User: A methionine on one of this target's helices sits among several residues of the starting nanobody. What are the two sequences?

Model: The target is a two-component system response regulator from Actinomycetes, possibly just one domain of it.

Target: MIRVLLADDEAMIRAGVAAILSADDDIEVVSEAGDGREAVEQARRTRPDVALVDIRMPRLGGLAAVEEIRGLLPGTGVIMLTTLRRGRLHRARPRR

Starting nanobody: QVQLVESGGGLVQAGGSLRLSCAASGSISRFFAQGWYRQAPGKERELVAAIVINGRTIYADSVKGRFTISRDNAKNTVYLQMNSLKPEDTAVYYCNFRELSGGGGYFEAEQYWGKGTPVTVSS

Structure prediction before any mutation:
């Protein structure tokens, strides 16, 4: 069972991505967050295997949230999500 | 790559109904979410309703119980049934589809927008 934190401030994206992930019996969305501060709090609480984090979130941007999560949970994989039109994307940065 | 065409907007009296349609030029099954946004003059664009790939729906609090989103995959069309319309519902309504792409440690939720269909609710 892969335990996933899903962090995105758009309800439509969060619900849609959760629906994709839930179709796989090996994946469980263990927490959701609507801003970067909440994402860090939920990561600490639920200790996910993977954090799927939107780049653009309020109250601690997605990149800053990733840095904090990596510091707290070095074993957690991070995948970045963006809702911008095509352009450069930030890569997920697993443990260094 | 895909074109979205809204229809069904117009002028209606308060208490009335309209049904908006968003027809896609190709299959809508590749999108993980479809929805409607609206923008009133002087306001930010806001989500009105969405339907996601597993059929779950999301509504803004201001429209719950009055609006219904639905999808017909065979016709590549998404609908917004708007009942009990109020002057506050006056806006340009846009359909929006989201497709997920990427890999290698990131994903992109690409957006496709229609041109919008204006809705005016008179008192």
């Amino acid at each position: 069972m892969i335990r996933v934190l899903l962090a995105d401030d758009e309800a439509m994206i969060r619900a849609g991505v959760a629906a994709i992930l839930s179709a796989d019996d090996d994946i469980e969305v263990v927490s959701e967050a609507g801003d970067g501060r909440e994402a860090v709090e939920q990561a600490r609480r639920t200790r996910p295997d993977v954090a799927l984090v939107d780049i653009r979130m309020p109250r601690l941007g997605g990149l800053a949230a990733v840095e904090e999560i990596r510091g707290l949970l070095p074993g957690t994989g991070v995948i970045m999500l963006t809702t911008l039109r095509r352009g450069r994307l930030h890569r997920a940065r697993p443990r260094r | 790559q895909v074109q979205l065409v809204e229809s069904g907007g117009g002028l209606v009296q308060a208490g009335g109904s309209l049904r908006l349609s968003c027809a896609a030029s190709g299959s809508i099954s590749r999108f993980f979410a479809q929805g409607w946004y609206r923008q009133a003059p002087g306001k930010e664009r806001e989500l009105v309703a969405a339907i996601v790939i597993n059929g779950r729906t999301i509504y803004a609090d201001s429209v719950k119980g009055r609006f219904t989103i639905s999808r017909d995959n065979a016709k590549n069309t998404v609908y917004l049934q708007m009942n009990s319309l109020k002057p506050e519902d006056t806006a340009v309504y846009y359909c929006n589809f989201r497709e997920l792409s990427g890999g290698g440690g990131y994903f992109e939720a690409e957006q496709y927008w229609g041109k919008g269909t204006p809705v005016t609710v008179s008192s």

Numbering is sequential along each chain, with no antibody scheme. Every structure and binding outcome here is a computed prediction, not a measurement.

The methionine is target M12, met by binder A33, Y37, L47, A50 and R98. CDR1 and CDR2 lie against its helix, while CDR3 hydrogen-bonds to a target strand at M80 and T82. Each variant is built on the incumbent, the best design so far, and compared with it.

User: What does F32M/G105Y do to the interaction?

Model: Nothing notable; it is predicted to hold, and the incumbent stays. In CDR1, methionine covers the same target residues as phenylalanine: I13, G16, V17 and I20. In CDR3, position 105 keeps its backbone hydrogen bond to target M80, which needs no particular side chain.

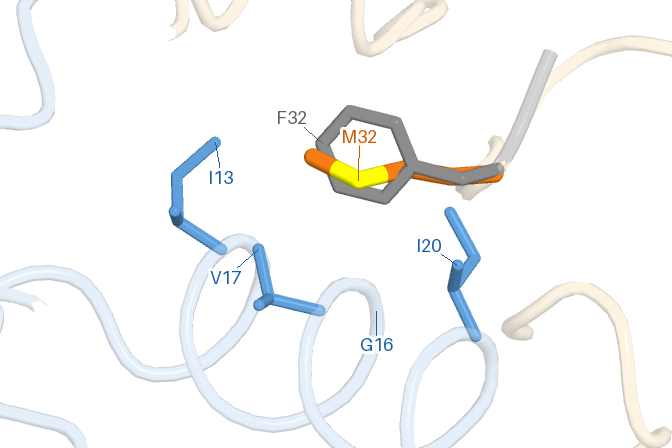
F32M beside target I13, G16, V17 and I20, with the old side chain gray, the new one orange and target residues blue. The close-ups each come from a single predicted structure, whose polar contacts are dashed; the text follows the consensus of the predictions, so the two can differ.

User: Does N54T/F107M compromise binding?

Model: Yes, predicted binding weakens. In CDR2, T54 still touches target A19, but binder I53 no longer does. In CDR3, M107 keeps the backbone bonds and target I79, and adds L52. A flexible chain may fill that hydrophobic spot less well than a ring, though either replacement could be responsible.

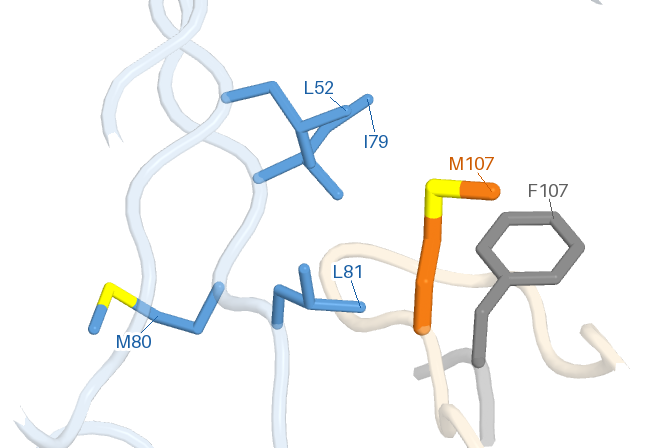
F107M with target L52, I79, M80 and L81.

User: Should I expect Q34L/I58N to boost binding?

Model: No, expect a steep decline, with no reliable pose predicted. Q34 in CDR1 only grazes target M12, while I58 in CDR2 rests on target A15. Asparagine may suit that nonpolar contact poorly, but the two effects cannot be separated.

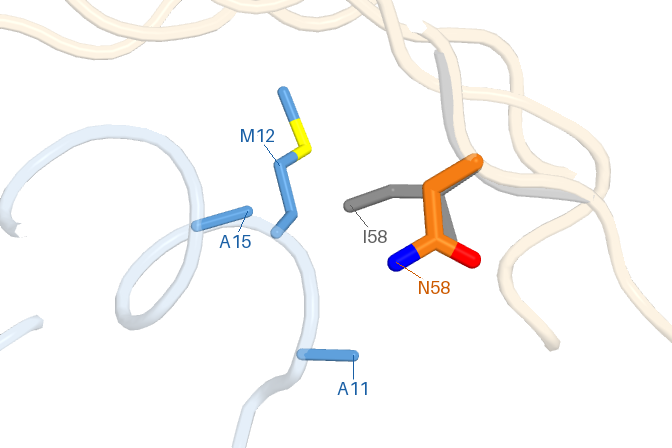
I58N, laid onto the earlier design's pose, with target A11, M12 and A15.

User: Say we engineer in G35S/F107P. Gain, loss or no real change?

Model: A large predicted loss. S35 in CDR1 presses on target M12, which glycine hardly reaches, but P107 loses its hold on target I79, M80 and T82. The pose shifts, and binder G105 lets go of M80. Proline has no backbone NH to donate, so it plausibly disrupts the strand pairing.

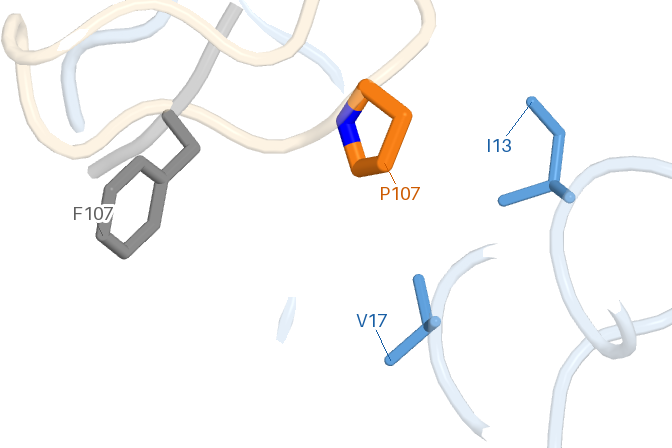
F107P, with the old binder laid onto the new pose, near target I13 and V17.

User: How does A33L/Q111E affect the interaction?

Model: It is predicted to loosen greatly, leaving no dependable pose. A33 in CDR1 sits against target M12, where leucine may not fit. Q111 in CDR3 only brushes target T83 and R85, and any attraction between glutamate and that arginine fails to rescue the variant.

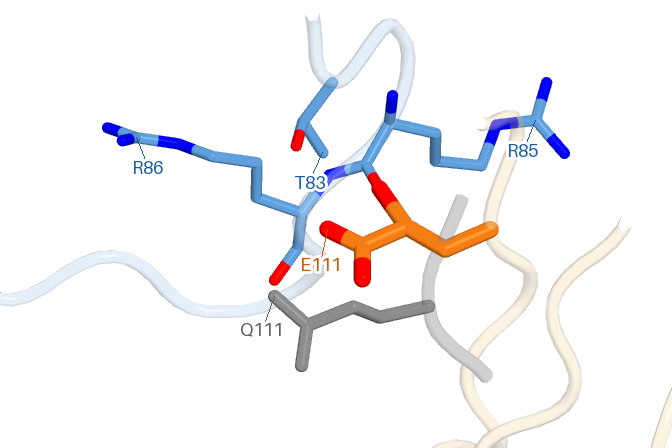
Q111E with target T83, R85 and R86.

User: Is binding compromised by F107W/E110H?

Model: No, it is a predicted improvement and becomes the incumbent. W107 keeps the backbone bonds and target I79 while reaching L52, so the larger ring may fill the hydrophobic space better. H110 trades a salt bridge with target R86 for contact with L84, and binder Q111 settles against target R85. The credit belongs to the pair.

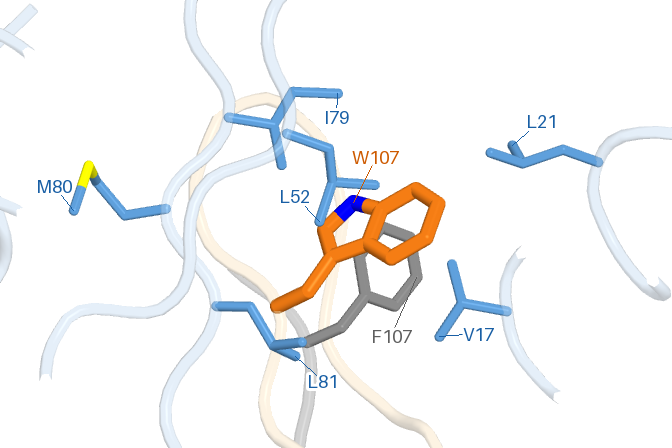
F107W with target V17, L21, L52, I79, M80 and L81.

User: Is a boost likely from Y106L/Q111L?

Model: No, expect a decline. In CDR3, position 106 moves from target P94 to M80. L111 keeps glutamine's contact with target R85 and backbone bond to L84, adding T83 and a backbone bond to R86. These added contacts do not explain the decline.

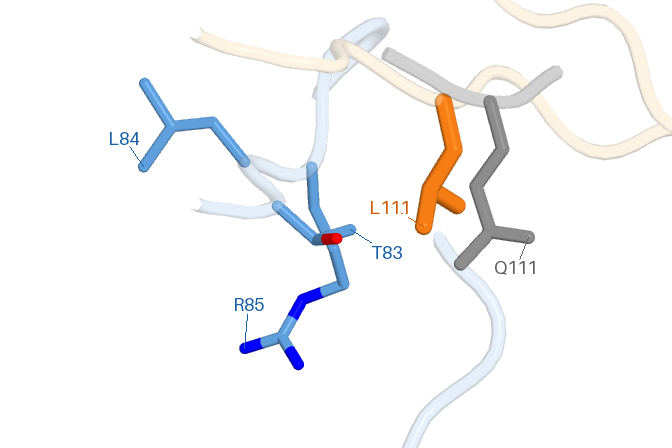
Q111L with target T83, L84 and R85.

User: Suppose we introduce I58T/Y112F. Gain, loss or neither?

Model: A large loss in predicted binding. The smaller, more polar threonine loses isoleucine's contact with target A15, and binder Q111 leaves target R85. Position 112 in CDR3 has no lasting contact with either ring. Both variants that make 58 polar fare badly, suggesting it needs a hydrophobic side chain.

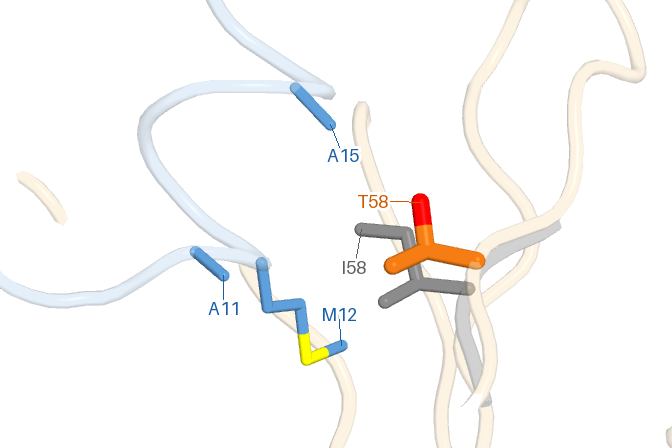
I58T with target A11, M12 and A15.

User: What does N54D/W107F do to the interaction?

Model: It loosens it sharply in the prediction. Returning to phenylalanine gives up target L52. D54 still meets target A19, but binder I53 loses that residue and binder E108 loses target T82. This fits a preference for tryptophan, although aspartate may share the blame.

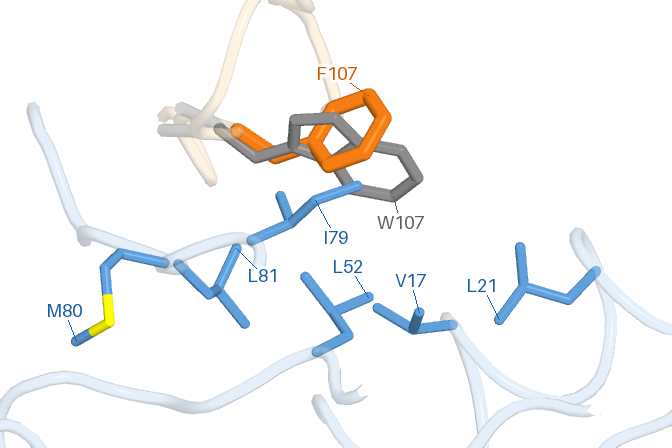
W107F with target V17, L21, L52, I79, M80 and L81.

User: Does G105D/A109L compromise binding?

Model: No, it is predicted to roughly match the incumbent, which stays. Both CDR3 positions keep their backbone bonds. Leucine also reaches target I13 and L81, but binder Q111 loses target L84 and R85, perhaps cancelling the benefit.

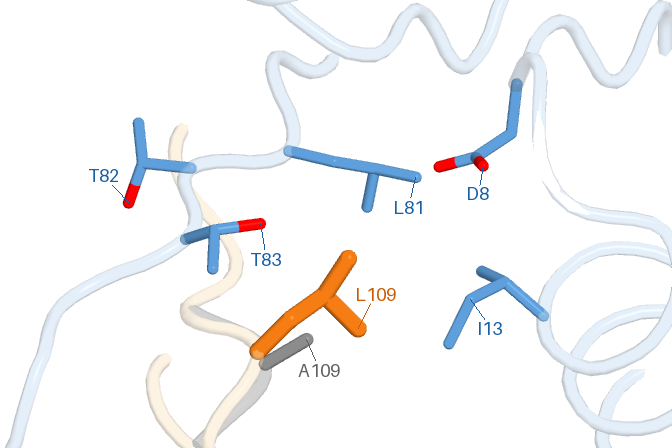
A109L with target D8, I13, L81, T82 and T83.

User: Should I expect F32Y/E108K to help?

Model: No, expect much weaker binding. Y32 loses target I13 and brings a hydroxyl to a nonpolar patch. K108 in CDR3 keeps target L84 but loses T82, and binder Q111 slips off target R85. The hydroxyl or the positive charge near the target's arginines could be the cost.

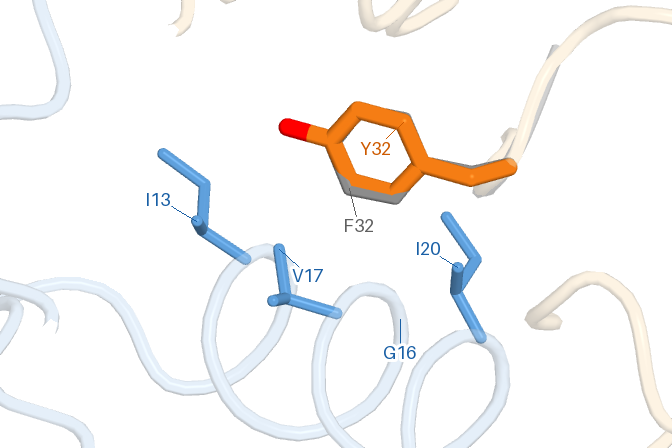
F32Y with target I13, G16, V17 and I20.

User: Say we make G105Y/Y106L. Gain, loss or no real change?

Model: No real change is predicted, so the incumbent stands. Y105 keeps the backbone bond to target M80, L106 again swaps target P94 for M80, and binder Y112 gains target R86. Since Y106L is tolerated here, Q111L is the likelier cause of the earlier decline.

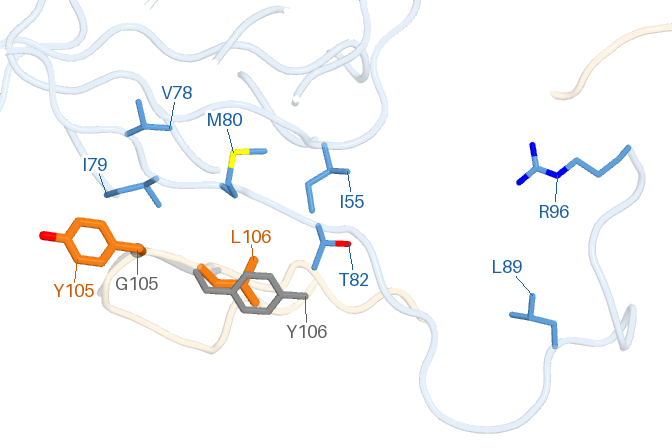
Y106L and G105Y with target residues including I79, M80 and T82.

User: What happens to the interaction with A50V/Y112N?

Model: It is predicted to loosen severely, and the binder takes a different pose. A50 in CDR2 lies against target M12, whereas V50 ends up at target I2. Position 112 has no stable contact before or after, so crowding around M12 is the more natural inference.

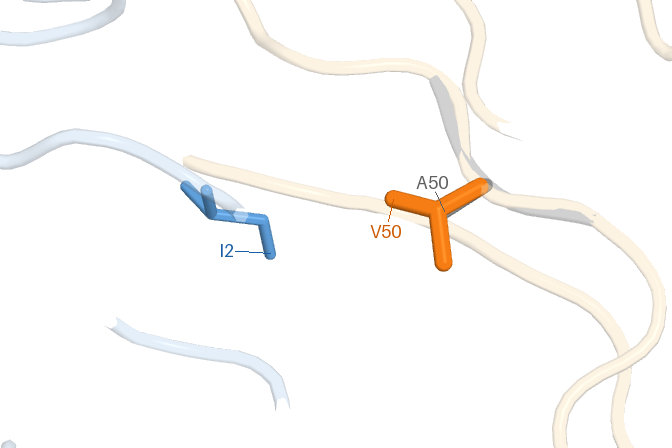
A50V, with the old binder laid onto the new pose, beside target I2.

User: Does G105N/A109V compromise binding?

Model: No, predicted binding improves, making this the incumbent. N105 preserves the backbone bond to target M80. V109 keeps alanine's bonds to target T82 and L84 and adds contact with I13, L81 and T83. Valine favors strands and, unlike leucine, fits without dislodging binder Q111. It probably drives the gain, though it is not tried alone.

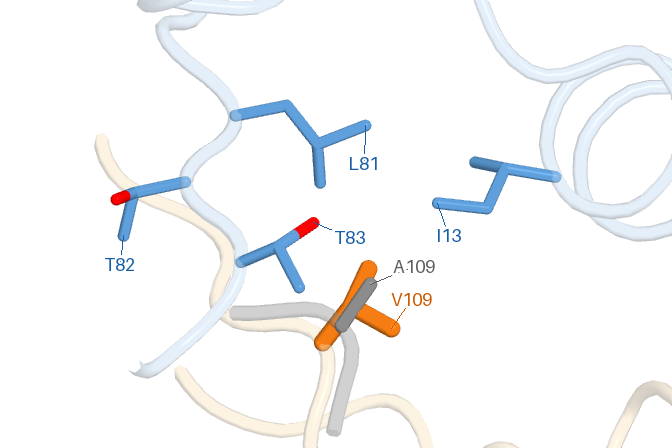
A109V with target I13, L81, T82 and T83.

User: Should I expect a boost from F32L/N54E?

Model: No, expect about the same binding, and the incumbent remains. Leucine covers target G16, V17 and I20 as phenylalanine does, and E54 stays on target A19. Binder Q111 gains target T83. Binder I53 again loses A19, so that contact seems dispensable.

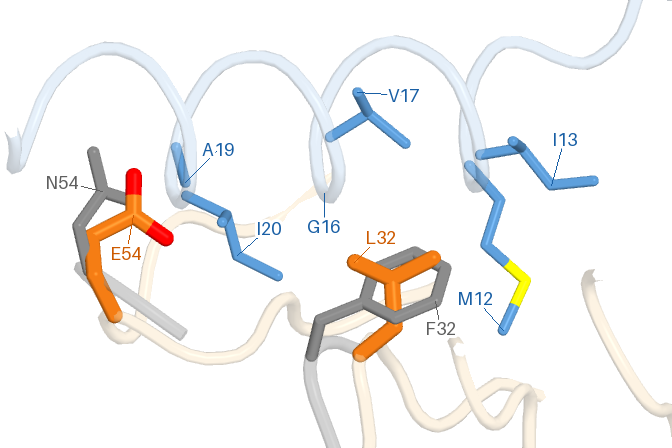
F32L and N54E with target residues including G16, V17, A19 and I20.

User: Suppose we put in A33F/Y106M. Gain, loss or neither?

Model: A heavy predicted loss, with no trustworthy pose. In the incumbent, A33 touches target M12 and Y106 touches target M80. Position 106 can accept leucine, while both enlargements of 33 accompany a collapse, which points to crowding at M12.

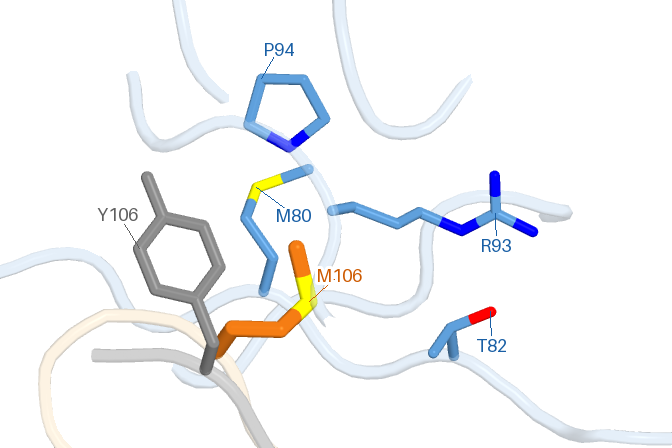
Y106M with target M80, T82, R93 and P94.

User: What does G35W/W107M do to the interaction?

Model: It is predicted to loosen drastically, and no convincing pose emerges. Tryptophan puts great bulk beside target M12, where glycine takes almost no room. Methionine removes the ring lying against target L52 and I79. Either could be damaging.

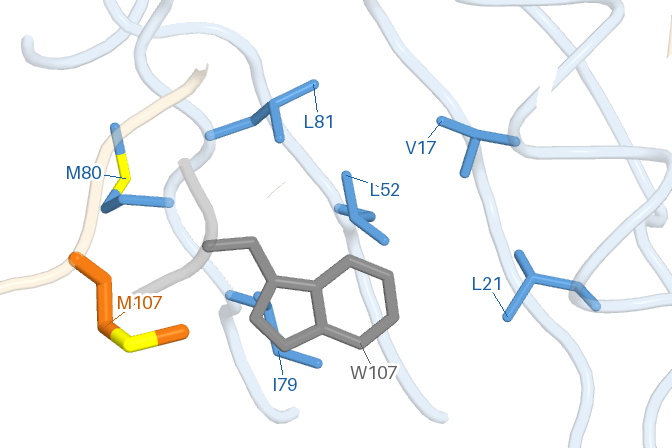
W107M, laid onto the earlier design's pose, with target V17, L21, L52, I79, M80 and L81.

User: Does R98L/E108V compromise binding?

Model: No, it is a predicted improvement and the new incumbent. In CDR3, L98 gives up arginine's salt bridge with target E10, keeps M12 and adds I13. V108 keeps target T82 and adds L84. Binder H110 and Q111 also gain contact with target R86. Hydrophobic packing seems to outweigh the lost charge pair, though neither replacement is isolated.

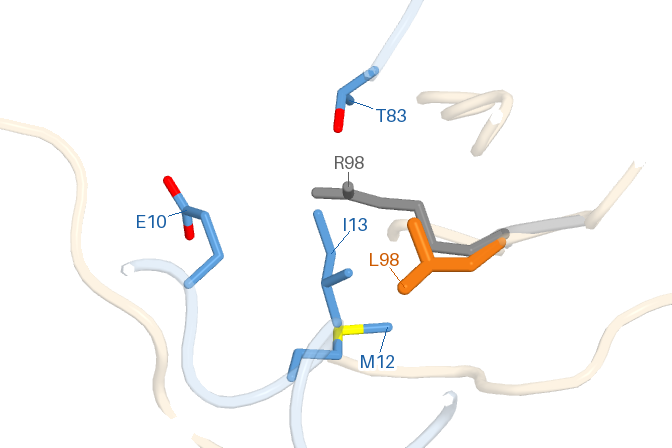
R98L with target E10, M12, I13 and T83.

User: Which design is best overall?

Model: That one, carrying R98L/G105N/F107W/E108V/A109V/E110H. It is predicted to bind far better than the start, with a confidently modelled interface.

Final nanobody: QVQLVESGGGLVQAGGSLRLSCAASGSISRFFAQGWYRQAPGKERELVAAIVINGRTIYADSVKGRFTISRDNAKNTVYLQMNSLKPEDTAVYYCNFLELSGGGNYWVVHQYWGKGTPVTVSS

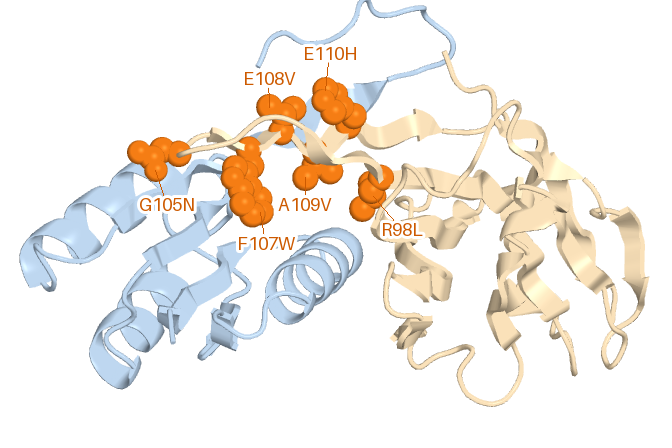
The final complex, with the target pale blue, the binder pale orange and side chains that differ from the start as orange spheres.

User: So what does this target want from a binder?

Model: The predictions favor a close fit on the helix and an intact CDR3 pairing along the strand, with the caution that replacements are only tried in pairs. Around target M12, they favor small residues at binder 33, 35 and 50, alongside Y37, L47 and a hydrophobic L98. Binder 32 suits a nonpolar side chain against target V17 and I20, and 58 suits isoleucine against target A15.

Along the strand, binder 105, 107, 109 and 111 supply backbone bonds. The favored side chains are tryptophan at 107, against target L21, L52 and I79, and valine at 108 and 109, while 105 accepts varied chemistry. Neither starting salt bridge appears essential.

The predictions argue against bulk beside target M12, polar residues at binder 58, and proline or smaller side chains at 107. More tentatively, they disfavor F32Y, E108K and Q111L.